# A minibinder for the loops of a Nudix hydrolase

A proline sits in a surface loop of this Nudix hydrolase domain-containing protein from Actinomycetota, offering its nonpolar ring to any partner that can cover it. The starting minibinder, three helices in 65 residues, surrounded that ring with aromatic and aliphatic side chains and reached out to charged patches elsewhere on the surface. All structures and binding effects here are a prediction model's presumably sensible estimates, and none was measured.

Target sequence: MATPEFVLRLRERIGTELLWLTGVTAVILREEPALEVLLVRRADTGAWTAVTGIIDPGETVAGTARREAQEEAGVEIEVERLVQVHTLPPMQYPHGDRSQYLDHVVRCRWISGEAHVADDESTEVGWFAPDALPPMSGDHRARIERALSDEPGCSLD

Starting binder: GLTYREIYRLYREFERSIGDDEEFYQAYEDIFAVEEEDPELYEEEYQAAFEKMLELFEEFVEENQ

Each step applied edits to the binder that was the running best, initially the starting design.

## The salt bridges

Step 1, Glu29Lys + Leu54Phe, reduced affinity in silico relative to the running best. Binder Glu29, in helix 2, had formed a salt bridge with target Arg41, while Leu54, in helix 3, rested on the proline, target Pro94. The variant had no reliable pose. Lysine facing arginine suggests repulsion, though its effect cannot be separated from that of the phenylalanine.

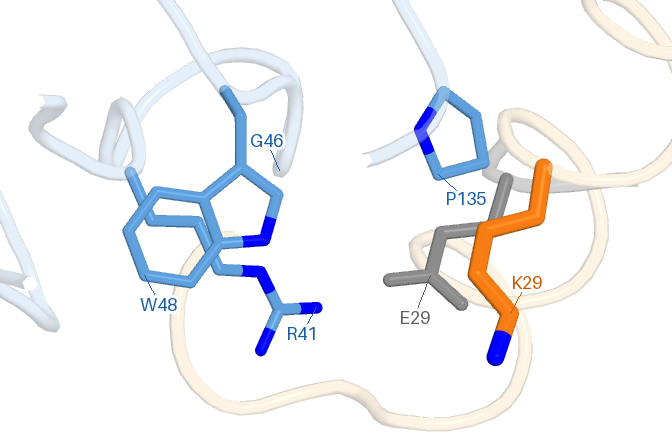
Glu29Lys near target Arg41, Trp48 and Pro135, with the old side chain gray, the new one orange and target residues blue. Each close-up shows one of several predicted models, with close polar atoms joined by dashes; the description keeps to bonds found in a majority of the models.

In step 2, Arg12Met + Glu15Ile + Glu29Tyr was predicted to perform worse than the running best. In binder helix 1, Arg12 had paired with target Asp120 and Glu121, and Glu15 lay beside the like-charged target Asp44. The new contacts were uncertain, but neutral residues at positions 12 and 29 cannot form salt bridges, a plausible cost.

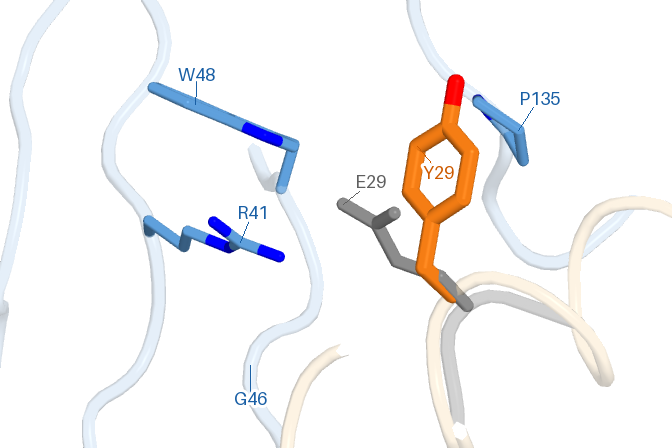
Glu29Tyr beside target Arg41, Gly46, Trp48 and Pro135.

The Arg5Lys variant of step 3 engaged the target less strongly in the model than the running best did. Binder Arg5, in helix 1, had bridged target Glu5 and Glu12 while lying against target Leu8. Lysine kept the charge, yet the binder could not be placed with confidence. Arginine's longer reach and broad guanidinium group may be needed to span both acids.

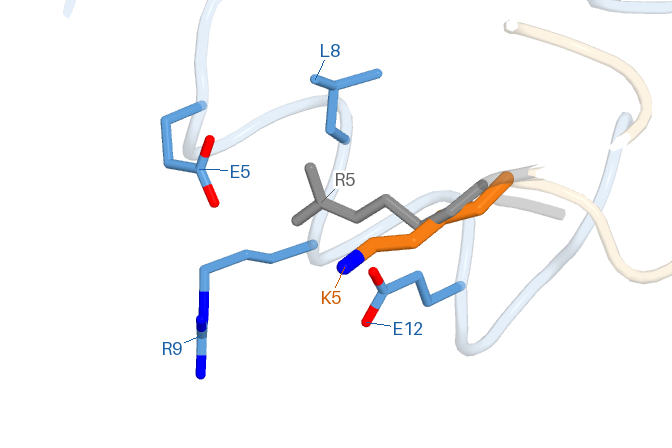
Arg5Lys with target Glu5, Leu8, Arg9 and Glu12.

## Around target Pro94

With the running best as the baseline, step 4's Tyr11Lys + Phe50Tyr lowered predicted affinity. Binder Tyr11, in helix 1, had covered target Pro94 and His95, and Phe50, in helix 3, lay along target Gln92, Tyr93 and Pro94. No dependable pose emerged. A new charge or hydroxyl could be costly to bury here, and either edit might be responsible.

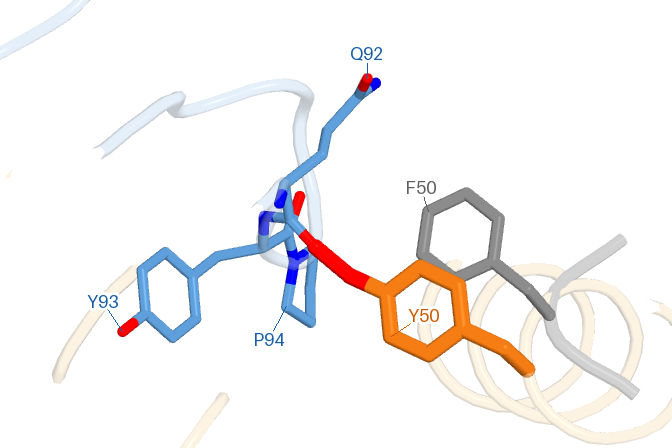
Phe50Tyr beside target Gln92, Tyr93 and Pro94.

Computed binding went down with Arg16Lys + Leu54Phe in step 5. Binder Arg16, in helix 1, had made a salt bridge to target Asp120, and Leu54 had touched target Pro94. Lysine might reach the acid less well, or phenylalanine might crowd the proline, but the modelled complex was too uncertain to tell.

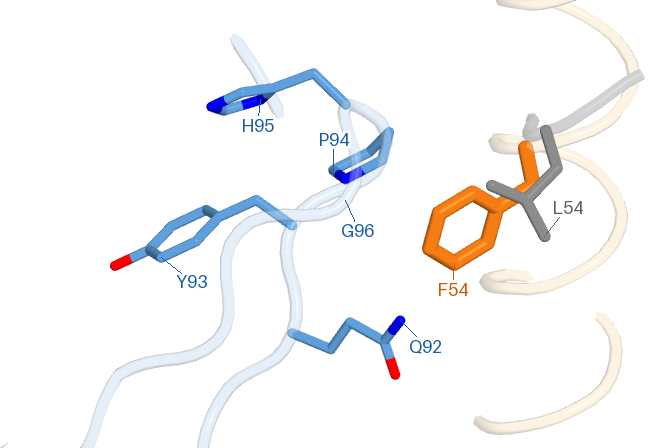
Leu54Phe and the target stretch from Gln92 to Gly96.

In step 6, the Phe50Val variant's affinity declined in silico relative to the running best. Although its pose was unresolved, this single edit pointed to the value of the binder's ring. Valine is also hydrophobic, but probably too short to cover target Gln92, Tyr93 and Pro94.

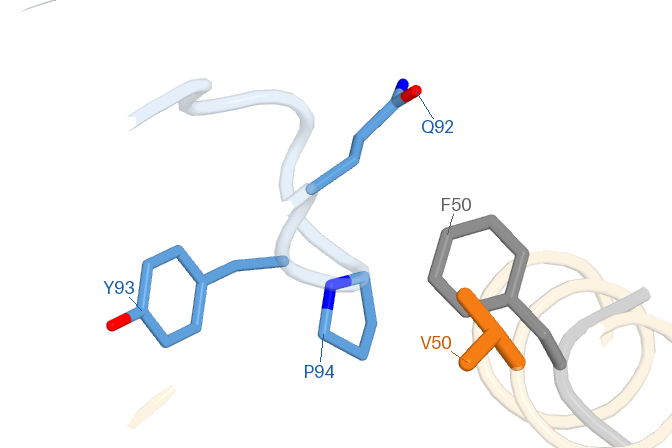
Phe50Val with target Gln92, Tyr93 and Pro94.

Step 7, Leu54Gln, was predicted to perform better than the running best and was carried forward. Both side chains packed against target Pro94, so the contacts do not explain the gain. Perhaps the position is partly exposed, letting glutamine touch the ring while its amide stays in water.

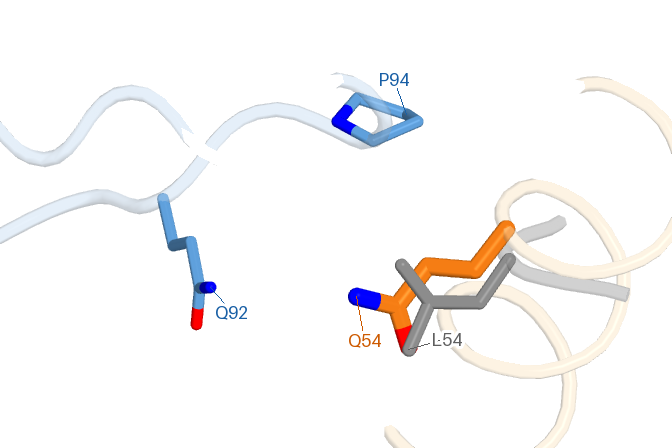
Leu54Gln next to target Gln92 and Pro94.

## Helix 2 and the loop before it

In step 8, Glu29Gln + Phe32Tyr + Met53Phe gave weaker modelled engagement than the running best. Binder Gln29 lost the salt bridge to target Arg41. Phe32, in helix 2, had nestled against target Ala47, Pro135, Met136 and Ser137, whereas tyrosine only grazed Met136 and Ser137. Binder position 53, in helix 3, still touched target Pro94, making the helix 2 edits the likelier causes.

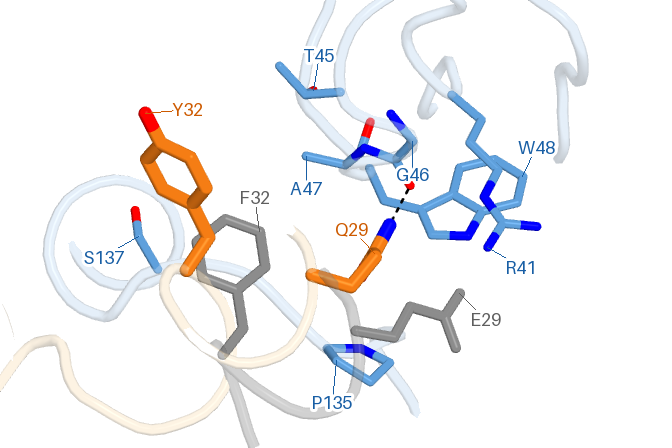
Phe32Tyr and Glu29Gln with target Arg41, Ala47, Pro135 and Ser137.

Step 9's Glu15Ile + Gly19Arg + Asp20Gly raised predicted affinity, and the variant became the running best. Binder Ile15 packed against target Ala43 and Asp44, removing a negative charge that had sat near target Asp44 and Glu121. In the binder's loop, Arg19 hydrogen-bonded to the backbone of target Asp120 and Ser122 and lay against Thr123, which Gly19 had only brushed.

Binder Gly20 made little contact, and Arg12 lost some packing against target Glu121. Less repulsion and new hydrogen bonds would both suit this acidic patch, though no edit was tested alone.

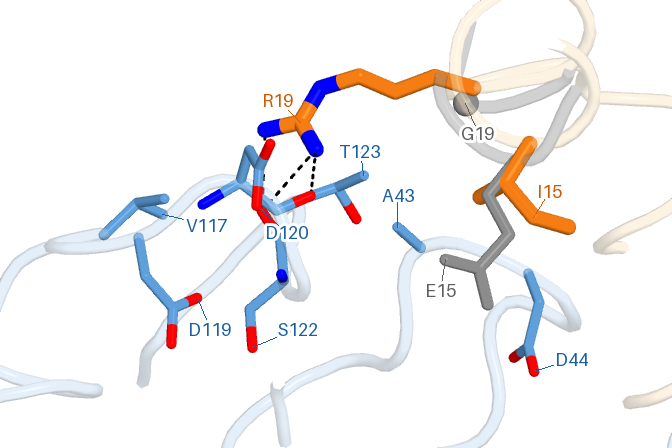
Gly19Arg and Glu15Ile among target Ala43, Asp44, Asp120, Ser122 and Thr123.

With Tyr25Asn in step 10, computed binding fell. Binder Tyr25, in helix 2, had spread across target Arg41, Ala43, Thr45, Gly46 and Thr123 and hydrogen-bonded to the Ala43 backbone. Asn25 offered only a backbone hydrogen bond to target Arg41. Binder Glu29 gained packing on that arginine, apparently too little to replace the ring.

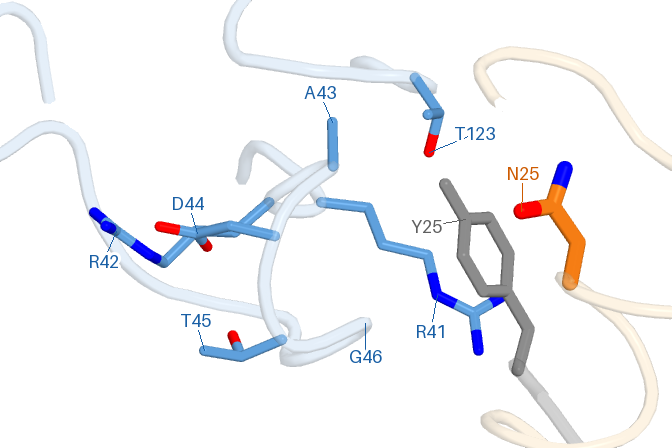
Tyr25Asn with target Arg41 through Gly46 and Thr123.

In step 11, the affinity of Tyr11Ile + Phe32Tyr dropped far below the running best in silico. No trustworthy pose showed what became of binder Tyr11's contacts with target Pro94 and His95, or Phe32's around target Pro135. Isoleucine branches close to the backbone and may fit poorly, while a hydroxyl at position 32 may disturb the packing, as step 8 also suggested.

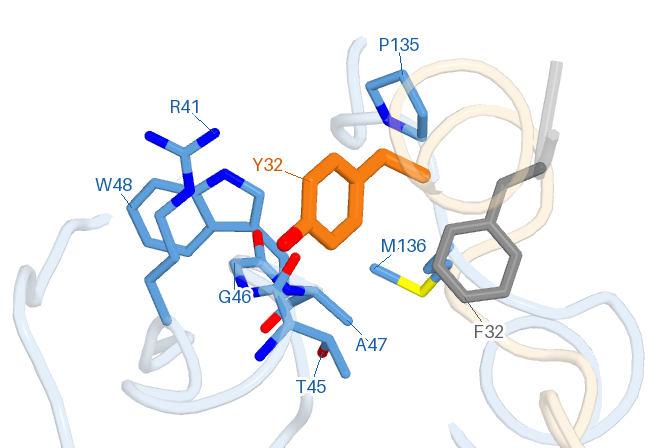
Phe32Tyr near target Ala47, Pro135 and Met136, with the variant laid onto the earlier design's pose.

## The target surfaces at His95, Asp44 and Pro135

Step 12, Ile7Arg + Phe24Ile, was predicted to outperform the running best, and both edits were kept. In binder helix 1, Ile7 had hardly reached target His95, but arginine hydrogen-bonded to its backbone. Position 24, in helix 2, stayed at the fringe near target Thr45, while binder Ile18 gained packing on target Asp44. The benefit could have come from either region.

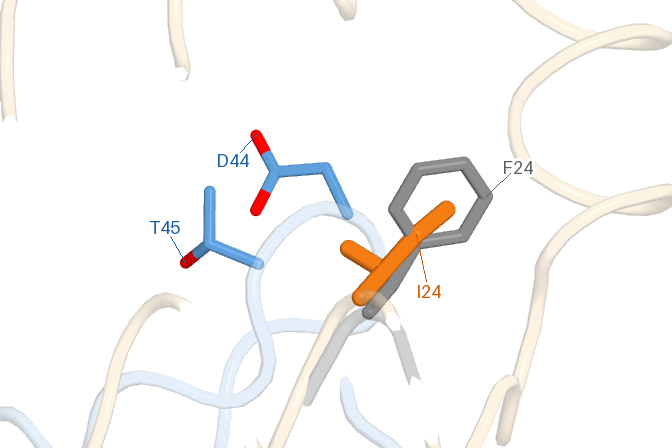
Phe24Ile beside target Asp44 and Thr45.

The Tyr8Phe + Ile15Pro + Phe50Ala variant of step 13 engaged the target far less strongly in the model than the running best did. Binder Phe8, in helix 1, kept its packing on target Thr3 and Leu8 but lost tyrosine's hydrogen bonds to Thr3. Pro15 lost contact with target Asp44 and, lacking a backbone amide hydrogen, may have strained the helix. Ala50 no longer held the target, and binder Gln54 and Tyr25 slipped off target Pro94 and Thr123, respectively. Several losses probably added up.

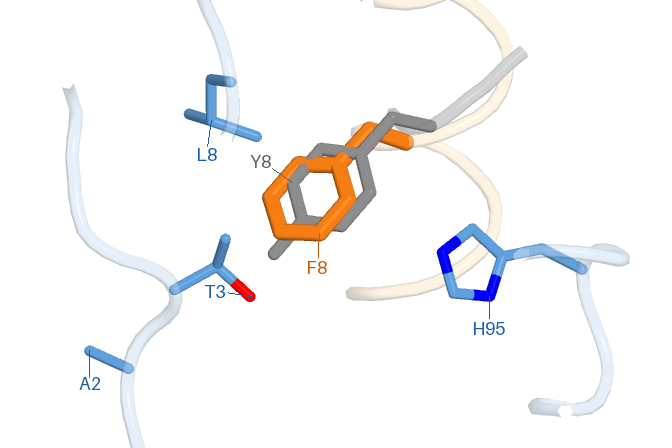
Tyr8Phe with target Ala2, Thr3, Leu8 and His95.

Relative to the running best, Arg19His + Tyr28Thr + Glu29Val lowered predicted affinity in step 14. Binder His19 rested on target Ala43 and Thr123 without arginine's hydrogen bonds, Val29 gave up the salt bridge to target Arg41, and Ile18 left target Asp44. In helix 2, Thr28 traded packing on target Thr45 for a hydrogen bond to its backbone and contact with Ala47, which seemingly did not make up the difference.

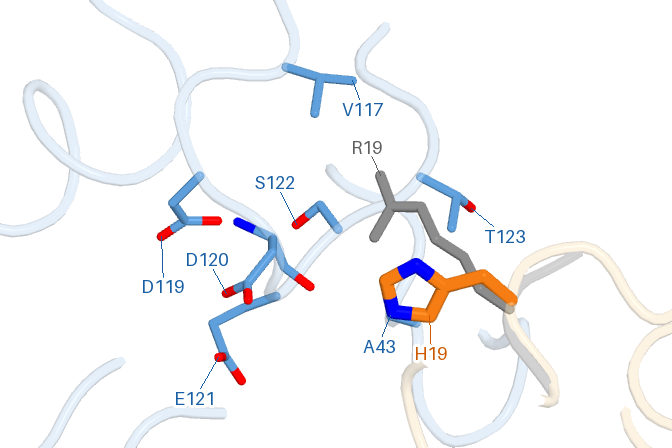
Arg19His near target Ala43, Asp120, Ser122 and Thr123.

Computed binding stayed about level with Tyr11Leu in step 15, so the running best kept its tyrosine. Leucine still covered target Pro94 and His95, while binder Tyr4 gained a hydrogen bond and packing with His95, and binder Phe57 reached Pro94. Position 11 therefore appeared to need well-shaped nonpolar surface rather than an aromatic ring as such.

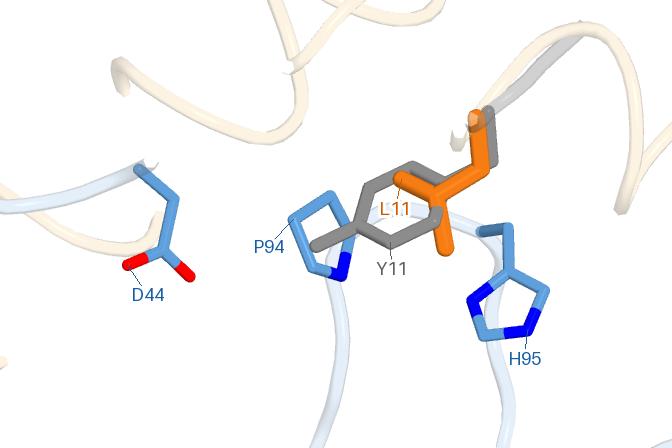
Tyr11Leu beside target Asp44, Pro94 and His95.

In step 16, Gly20Thr + Phe32Ser sent in silico affinity far below the running best. Binder Ser32 only skimmed target Pro135, leaving most of phenylalanine's patch uncovered. Thr20 found no lasting contact, and nearby, binder Arg19 lost its hydrogen bond to target Asp120 and Ile18 its packing on target Asp44. Both the missing ring and a less flexible loop may have contributed.

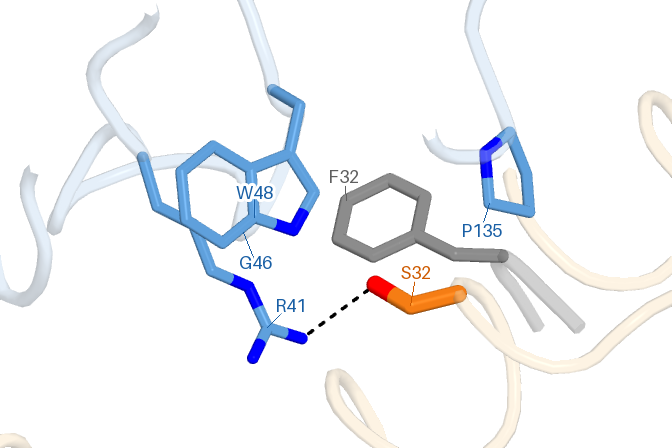
Phe32Ser near target Arg41, Trp48 and Pro135, with the old binder laid onto the new pose.

Step 17, Arg7His, was predicted to perform on par with the running best and was not adopted. The binder's histidine packed against target His95 in place of arginine's hydrogen bond to the backbone, suggesting that either kind of contact serves here.

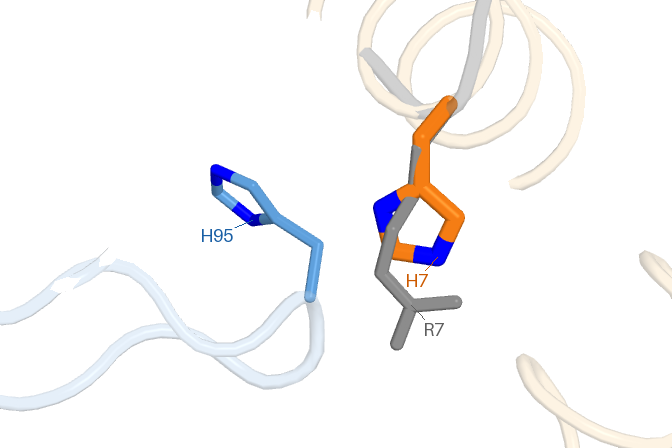
Arg7His next to target His95.

## The whole interface

The overall best design came from step 12 and was predicted to bind far better than the start. It carried Ile7Arg + Glu15Ile + Gly19Arg + Asp20Gly + Phe24Ile + Leu54Gln.

Final binder: GLTYRERYRLYREFIRSIRGDEEIYQAYEDIFAVEEEDPELYEEEYQAAFEKMQELFEEFVEENQ

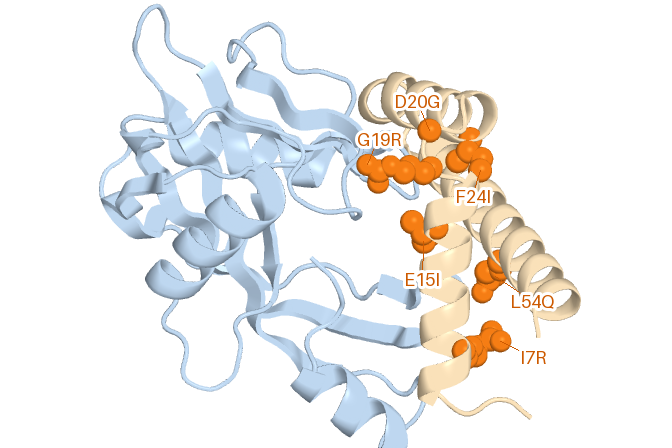
The final complex, with the target pale blue, the binder pale orange and side chains that differ from the start as orange spheres.

The predictions favor broad side chains over the target's loops. Single edits supported binder Phe50 beside target Pro94 and Tyr25 across target Ala43 to Gly46. Phe32 near target Pro135 and Tyr8 at target Thr3 also look important, though they changed only in combinations. Around target Pro94 and His95, binder position 11 accepts tyrosine or leucine, position 7 accepts arginine or histidine, and position 54 prefers glutamine to leucine.

They also favor matched charges: binder Arg5 between target Glu5 and Glu12 and, on the evidence of combined edits, Glu29 opposite target Arg41, arginines at 12, 16 and 19 along the target's Asp120 loop, and a neutral isoleucine at 15 beside target Asp44. The changes to avoid, by these predictions, are shrinking the rings at binder positions 25, 32 and 50, substituting lysine at 5, and probably adding a hydroxyl at 32, removing the acid at 29 or placing proline within helix 1.